# Substitutions in a nanobody directed at an ABM domain

The surface that this nanobody covered on its target, an ABM domain-containing protein from Novosphingobium, had two parts: a helical flank and the adjoining β-sheet, including an exposed strand edge. All structures and binding effects described here were computed, and none was measured.

Target sequence: MAIGGLVRLVPKPGAEAELLERVRDIVEDVRGEPGNVVAYVLRDDANPDDVLMFELFADDAAIAAHRAAPHSHEKGPKIAALLAKPMESQFVETRESLG

Starting nanobody sequence: QVQLQESGGGLVQAGGSLRLSCTVSGRTLDDDIYGWFRQAAGKGREFVAAMDVLFDATYHTDSVKGRFTISKDSAKNTMYLQMNSLKPEDTAVYYCAHRTTPVGVRLSTGYDNWGQGTQVTVSS

Co-folded model of the target and the binder:
């Protein structure tokens, strides 16, 4: 059973393009993590300037490693600085087996 | 060792607002996970909200979504819980808590450090 989150990132006015670029960049690093199952950058048609992230990890240890990763420490705060408000996360887990 | 001190509790009428503060000592408020929990008389401690400070990411339990907002002020090294549209059911002792690792995104356990609590009483 994989666990993760669906996250909404709302950019400051004028930061829309930079936010998307930085999120795409960190998501490539996340996909390289051994414990990452999937990571997607999504567009919300109703709020097209917002960036949605959908990420799943193998287990709690994978989430801890993700947070401890050099790219998370280096890039995460820079993404946070572009947001109009703190990102809001929703915990999710798979209902089906992933392996 | 991280030390947490809550303040801002008190008596408030239903429908009112209150802002709780949690002053953090012994650690800069630039990393880790901080949470708010509450405990009503005769009940277990329950999760209210948390923030992963590194990512500026927030989580709120369903019963408080849209009414409560967790936030921070890094210059004052302080976490906040803004509580709006208060209900008698929100009456509890509110605790600030801290952990260094994300023991699951579920946020129900793994907090290592706790404040002493501040009483919030919502009258009807």
């Amino acid at each position: 059973m994989a666990i993760g989150g669906l996250v909404r990132l709302v950019p400051k006015p004028g930061a829309e393009a930079e936010l998307l670029e930085r999120v795409r960049d960190i998501v490539e690093d996340v996909r390289g993590e051994p414990g990452n199952v999937v990571a997607y950058v999504l567009r919300d048609d109703a709020n097209p300037d917002d960036v949605l992230m959908f990420e799943l990890f193998a287990d709690d240890a994978a989430i801890a490693a993700h947070r401890a990763a050099p790219h998370s420490h280096e890039k995460g705060p820079k993404i946070a600085a572009l947001l109009a408000k703190p990102m809001e996360s929703q915990f999710v887990e798979t209902r089906e087996s992933l392996g | 060792q991280v030390q947490l001190q809550e303040s801002g509790g008190g008596l408030v009428q239903a429908g009112g607002s209150l802002r709780l503060s949690c002053t953090v000592s012994g650690r800069t408020l630039d990393d880790d996970i901080y949470g708010w929990f509450r405990q009503a008389a005769g009940k277990g401690r329950e999760f209210v909200a948390a923030m992963d400070v590194l990512f500026d990411a927030t989580y709120h339990t369903d019963s408080v979504k849209g009414r409560f907002t967790i936030s921070k002020d890094s210059a004052k090294n302080t976490m906040y819980l803004q509580m709006n549209s208060l209900k008698p059911e929100d009456t509890a002792v509110y605790y600030c808590a801290h952990r260094t690792t994300p023991v699951g995104v579920r946020l129900s356990t793994g907090y290592d450090n706790w404040g002493q609590g501040t009483q919030v009483t919502v009258s009807s």

Residues are numbered sequentially along each chain, not by an antibody scheme. In the starting model, binder D56 and T58 in CDR2 paired with the backbone of target M87 and S89, while binder L54 and F55 lay against the helical flank. Binder D31 and D52 formed salt bridges with target R67, and CDR3 reached target I63, R67 and F91. Each variant was made from the best design so far, called the reference.

1. A57->M replaced a CDR2 alanine that rested against target M87. The variant was predicted to be a stronger binder than the starting design and became the reference. The methionine kept that contact and also reached target V7 and S89, while binder T58 gained a hydrogen bond to S89 and binder Y59 lost its packing there. The longer, flexible side chain probably covered sheet surface beyond the reach of a methyl group.

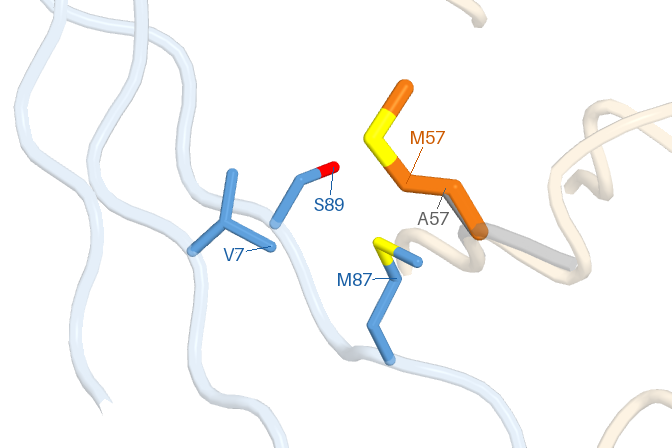
A57->M beside target V7, M87 and S89, with the old side chain gray, the new one orange and target residues blue. Here and below, any dashes link polar atoms that lie close in one sampled model; the text goes by what most predictions agree on, which may be fewer bonds.

2. D52->E/Y59->H/G104->I altered an aspartate paired with target R67, a tyrosine grazing target E88 and S89, and a glycine just reaching target D60. Next to the reference, the variant was predicted to bind worse. Binder E52 kept the salt bridge, H59 hydrogen-bonded to the backbone of target S89 and met Q90, and binder I104 made little contact. These contacts did not explain the loss, although replacing glycine may have strained CDR3.

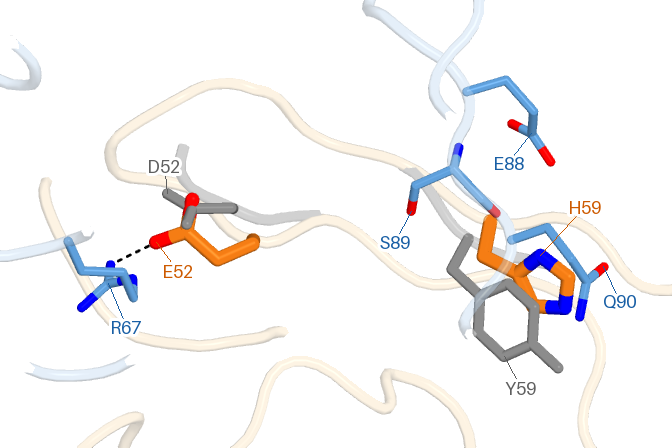
Y59->H and D52->E with target R67, E88, S89 and Q90.

3. P102->I/V105->N changed two CDR3 residues: a proline lightly touching target A64 and R67, and a valine lying against target I63. Predicted affinity stood far below that of the reference, and the variant could not be placed reliably on the target. Losing the proline's rigidity or making a hydrophobic contact polar could have been responsible.

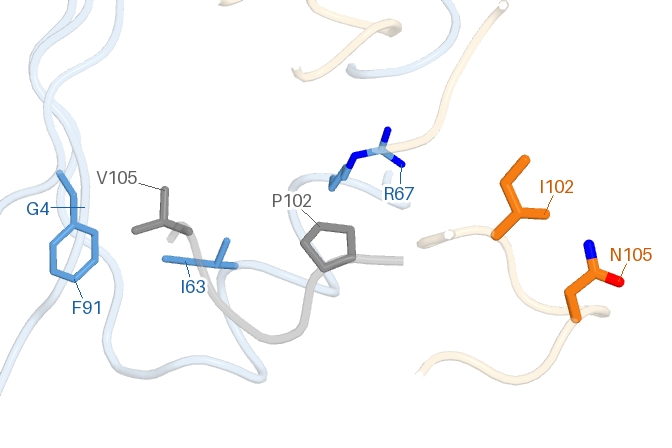
V105->N and P102->I, laid onto the reference pose, with target G4, I63, R67 and F91.

4. V105->W enlarged the same valine beside target I63. Binding was expected to be essentially unaltered, and the substitution was not kept. The indole spread across target G4, F57, I63 and H66; binder F55 also reached H66, and the backbone of binder G104 hydrogen-bonded to target D60. The site evidently had room for a large ring, but the added contacts brought no clear benefit.

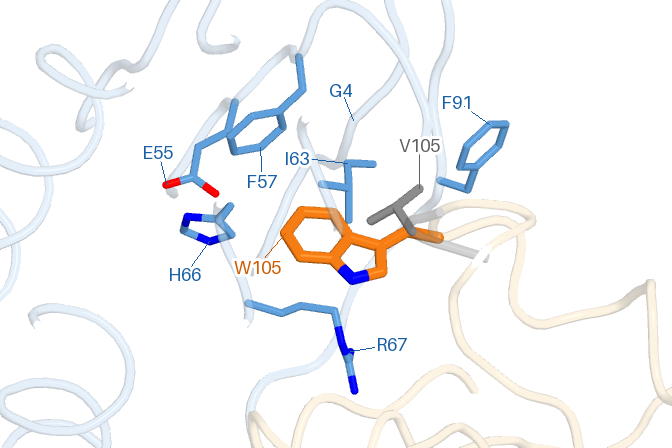
V105->W among target G4, F57, I63, H66 and F91.

5. R106->G removed a CDR3 side chain that formed a salt bridge with target E93. The binder's modelled hold on the target was looser. Glycine only brushed target F91, and binder T58 lost a hydrogen bond to target S89. The missing charge pair may have mattered, as may the extra flexibility that glycine gives a loop.

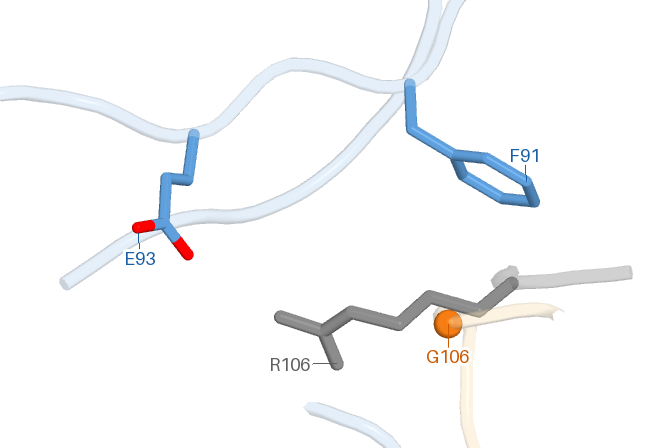
R106->G with target F91 and E93.

6. T101->A shortened a CDR3 threonine that had no persistent contact with the target. It left the computed stability of the complex about the same and was not retained. The alanine settled against target R67, but this small contact apparently added little, and the threonine hydroxyl seemed dispensable.

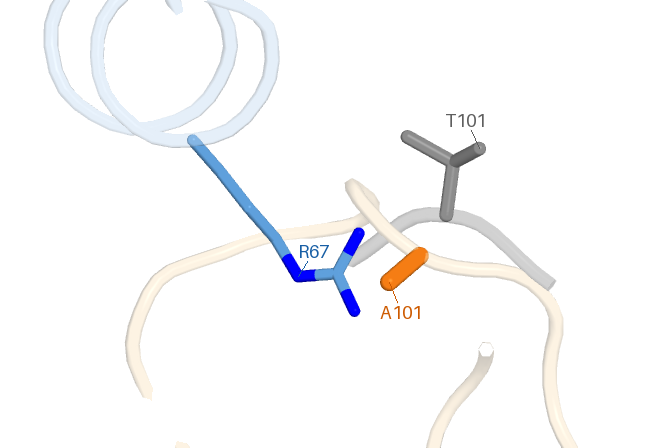
T101->A beside target R67.

7. I33->F/V105->A/R106->L replaced a CDR1 isoleucine at the fringe of target R67, together with the CDR3 partners of target I63 and E93. The variant was predicted to be a far weaker binder, with no dependable bound arrangement. Removing the arginine had already been unfavorable in variant 5; a smaller residue at binder position 105 or a bulkier one at 33 may have added to the cost.

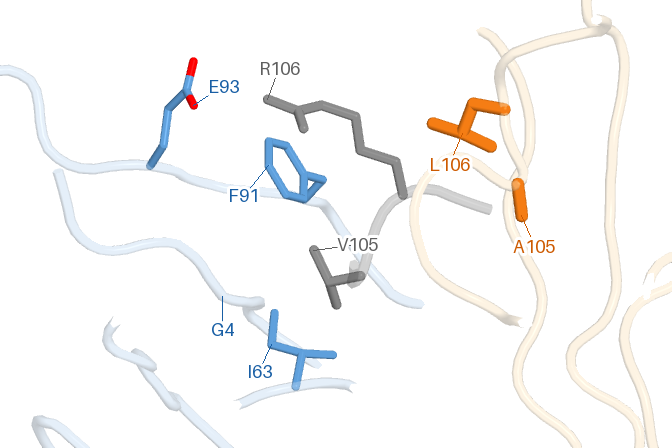
V105->A and R106->L, laid onto the reference pose, with target G4, I63, F91 and E93.

8. D56->G/M57->A/V105->G trimmed three side chains. The aspartate had touched target A80 and P86 and paired with the M87 backbone, the methionine had covered target V7, M87 and S89, and the valine had met target I63. Compared with the reference, the variant was predicted to bind worse. Both glycines made only glancing contacts, and the alanine retained just M87. Reduced packing, including the reversal of variant 1, was the likely cause.

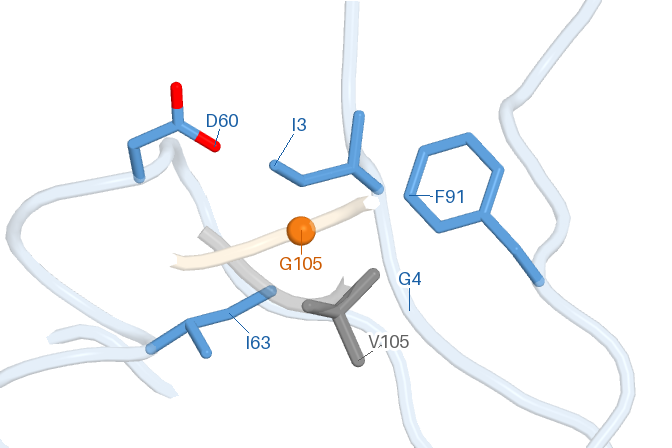
V105->G with target I3, G4, D60, I63 and F91.

9. L54->T/F55->W changed the CDR2 pair on the helical flank, where leucine touched target R67 and H73 and phenylalanine touched target R67 and S72. Computed affinity fell below that of the reference. The threonine hydrogen-bonded to R67 but no longer reached H73, and the tryptophan found no new partners. The hydrogen bond may have been a poor exchange for leucine's nonpolar surface, though the larger ring could also have contributed.

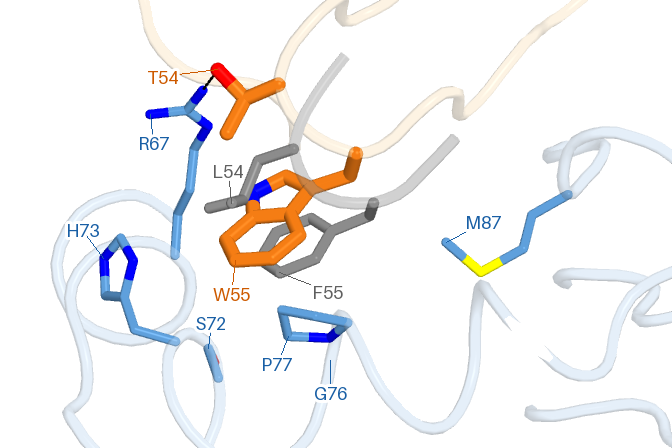
F55->W and L54->T with target R67, S72, H73, G76 and P77.

10. T58->P replaced the CDR2 threonine that paired with the backbone of target M87 and S89 and hydrogen-bonded to E88. The expected result was diminished binding. Proline merely leaned on target P86, and binder D56 and H60 also lost their hydrogen bonds to the strand. Because proline has no amide hydrogen and restricts the backbone, it probably disrupted the pairing beyond its own position.

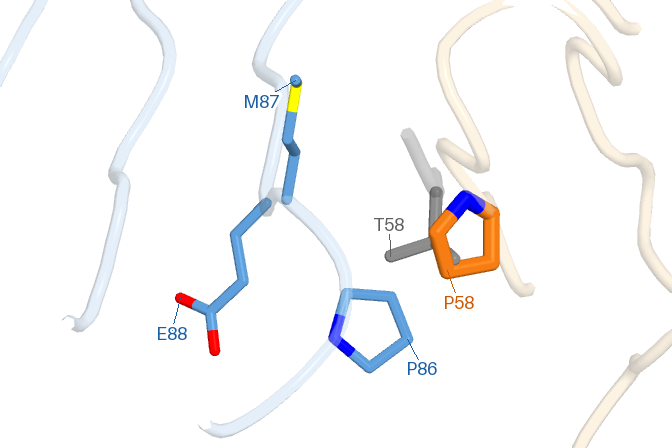
T58->P beside target P86, M87 and E88.

11. F55->M/P102->T exchanged the ring lying against target R67 and S72 and the proline skimming target A64 and R67. The predicted hold was neither clearly tighter nor looser, so the reference stayed. Methionine retained R67, threonine made no lasting contact, and binder T58 lost a hydrogen bond to target S89. In this setting, neither the aromatic ring nor the proline appeared essential.

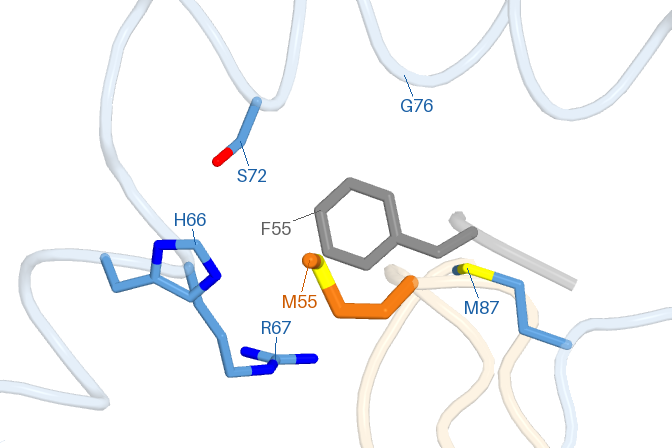
F55->M with target H66, R67, S72, G76 and M87.

12. L54->N/F55->S/T58->M altered the pair covering target R67, S72 and H73, along with the threonine bonded to target M87, E88 and S89. The combination was predicted to destabilize the complex greatly, and no trustworthy pose emerged. Small polar residues probably gave up the hydrophobic contact with the helical flank, while the methionine's share could not be separated.

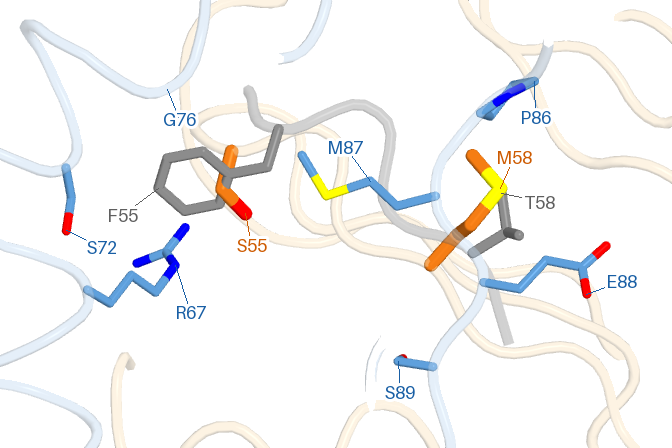
T58->M and F55->S, laid onto the reference pose, with target R67, S72, M87, E88 and S89.

13. D32->G/Y59->H/V105->W replaced a CDR1 aspartate grazing target R67, the tyrosine grazing target E88 and S89, and the valine against target I63. The variant was predicted to be the stronger binder and became the reference. Glycine remained peripheral, histidine hydrogen-bonded to the backbone of target S89, and tryptophan covered target G4, F57, I63 and H66. Since the tryptophan alone had been neutral, the gain seemed to require at least one of the other substitutions, perhaps acting together with it.

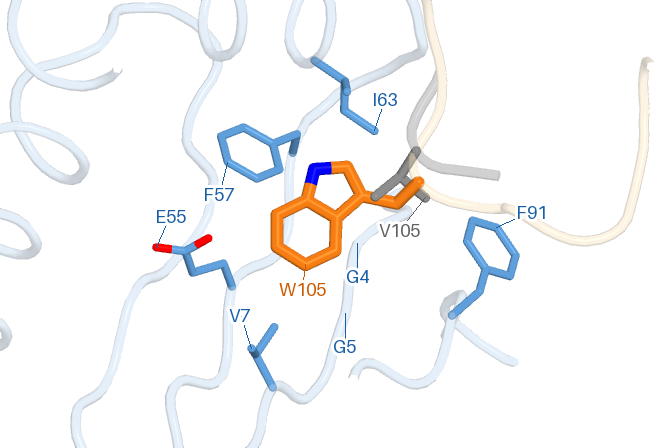
V105->W among target G4, V7, E55, F57, I63 and F91.

14. T58->V put a methyl group in place of the hydroxyl on the residue bonded to target M87, E88 and S89. The variant was predicted to bind about as well as the reference and was not adopted. Valine lost the side-chain hydrogen bonds but preserved the backbone pairing and rested on target P86 and E88. Taken with variant 10, this suggested that strand geometry mattered more than the hydroxyl.

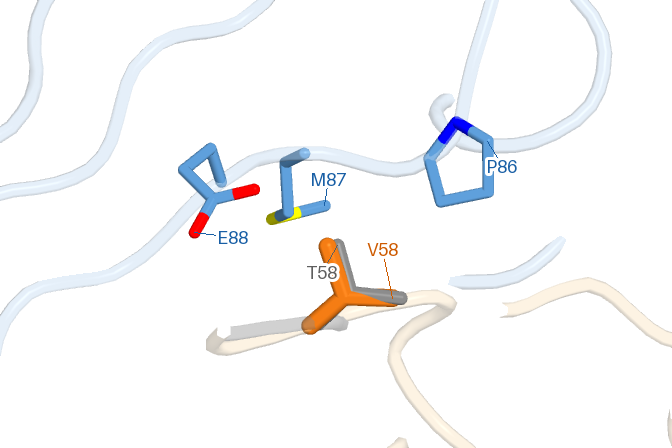
T58->V beside target P86, M87 and E88.

15. D52->E lengthened the CDR2 acid paired with target R67. Predicted affinity stood about level with that of the reference, which was retained. Glutamate kept the salt bridge and lay along the arginine, while binder L54 lost its packing against target R67 and H73. Either acid seemed acceptable, so this substitution was probably not the main liability in variant 2.

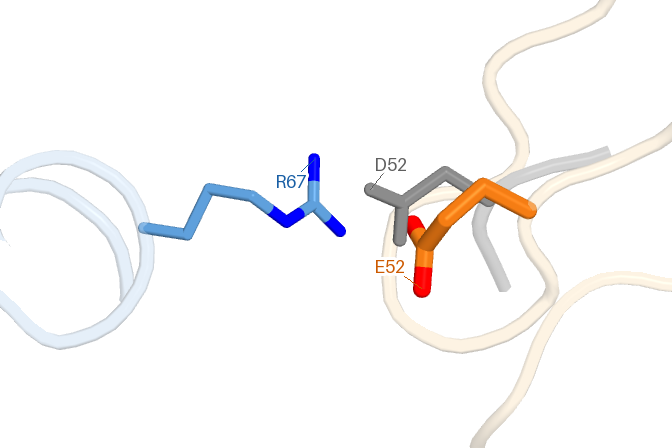
D52->E beside target R67.

16. D31->N/D56->F/R106->K changed an aspartate bridged to target R67, another paired with the backbone of target M87, and the arginine contacting target F91 and E93. Binding was expected to be diminished. Phenylalanine added contact with target A80 and P86, but asparagine offered R67 only a hydrogen bond and lysine scarcely reached F91. Binder W105 also lost target F57 and I63. These losses may have outweighed the packing gained here and elsewhere.

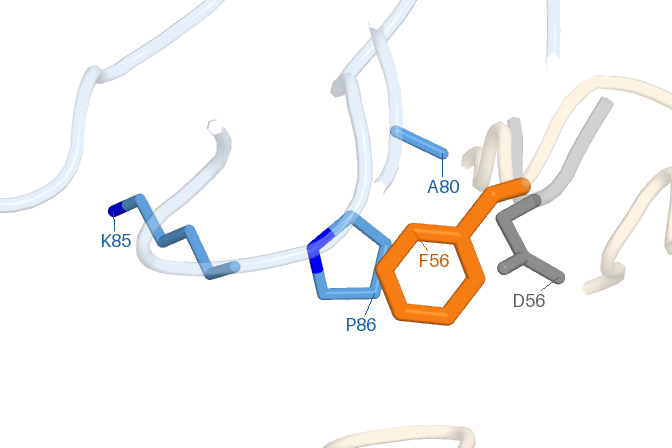
D56->F with target A80, K85 and P86.

17. D56->L/P102->E replaced the aspartate paired with the backbone of target M87 and the proline at the edge of target R67. The modelled hold was far tighter, and the variant became the reference. Leucine preserved the pairing and covered target A80 and P86, while glutamate formed a new salt bridge with R67. Binder F55, V103 and W105 gained contacts, although a few others were lost, including the bridge from binder R106 to target E93. Both substitutions plausibly helped, one matching a nonpolar patch and the other a positive charge, but neither was tested alone.

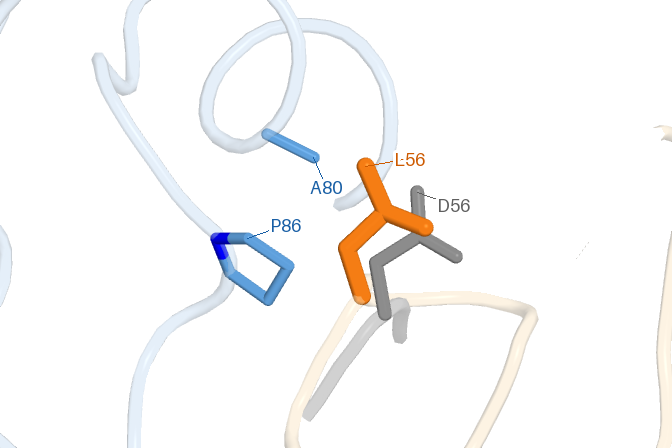
D56->L with target A80 and P86.

18. W105->H reduced the ring that now spanned target G4 through V7, E55, I63, S89 and F91 and hydrogen-bonded to E55. It was predicted to destabilize the complex. Histidine touched target I3, D60 and F91 and hydrogen-bonded to D60, while binder V103 lost target I63 and binder R106 lost a salt bridge to D60. The smaller, more polar ring probably could not fill the space between sheet and helix.

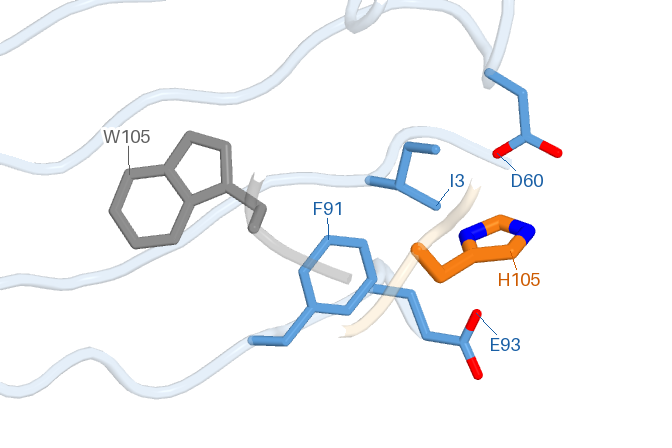
W105->H, with the old binder laid onto the new pose, beside target I3, D60, F91 and E93.

19. D52->Q/T58->P/L107->H altered an acid bridged to target R67, the threonine paired with target M87 and S89, and a CDR3 leucine just touching S89. The variant was predicted to be much the weaker binder, and its position on the target was uncertain. Proline probably disturbed the strand pairing as before, and removing a charge beside R67 may have compounded the effect; the histidine's role was unresolved.

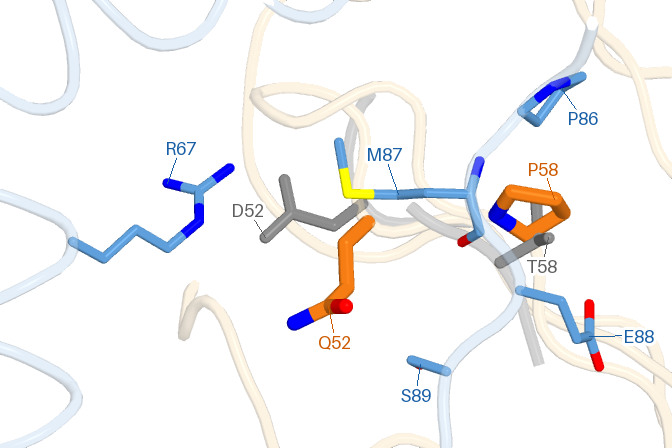
T58->P and D52->Q, laid onto the reference pose, with target R67, P86, M87, E88 and S89.

The best design was variant 17, which carried D32->G/D56->L/A57->M/Y59->H/P102->E/V105->W and was predicted to bind far better than the starting nanobody.

Final sequence: QVQLQESGGGLVQAGGSLRLSCTVSGRTLDDGIYGWFRQAAGKGREFVAAMDVLFLMTHHTDSVKGRFTISKDSAKNTMYLQMNSLKPEDTAVYYCAHRTTEVGWRLSTGYDNWGQGTQVTVSS

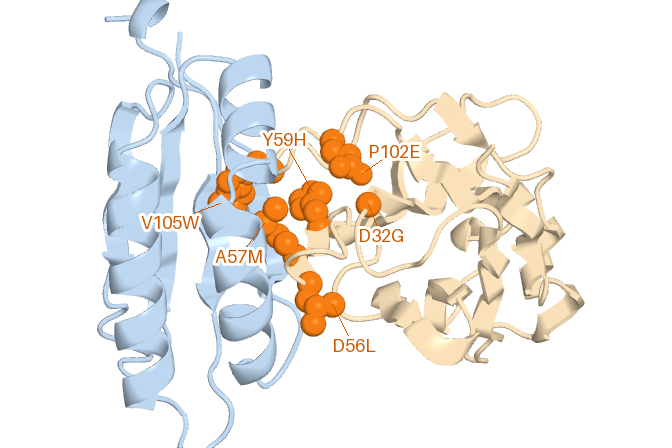
The final complex, with the target pale blue, the binder pale orange and side chains that differ from the start as orange spheres.

Along the target's strand edge, the predictions favored backbone pairing from binder positions 56 and 58 to target M87 and S89, with threonine or valine at 58. They also favored nonpolar side chains beside this pairing: methionine at binder position 57, the only substitution to help on its own, and leucine at 56 over target A80 and P86.

On the helical flank, the preferred design surrounded target R67 with acids at binder positions 31, 52 and 102 and kept hydrophobic residues at 54 and 55. In CDR3, tryptophan at 105 was neutral at first but preferred to histidine in the final setting, and arginine at 106 was preferred to glycine. The predictions argued most directly against proline at 58. On the less certain evidence of combined substitutions, they also argued against neutralizing the acids around target R67 or making the binder's hydrophobic contact residues small or polar.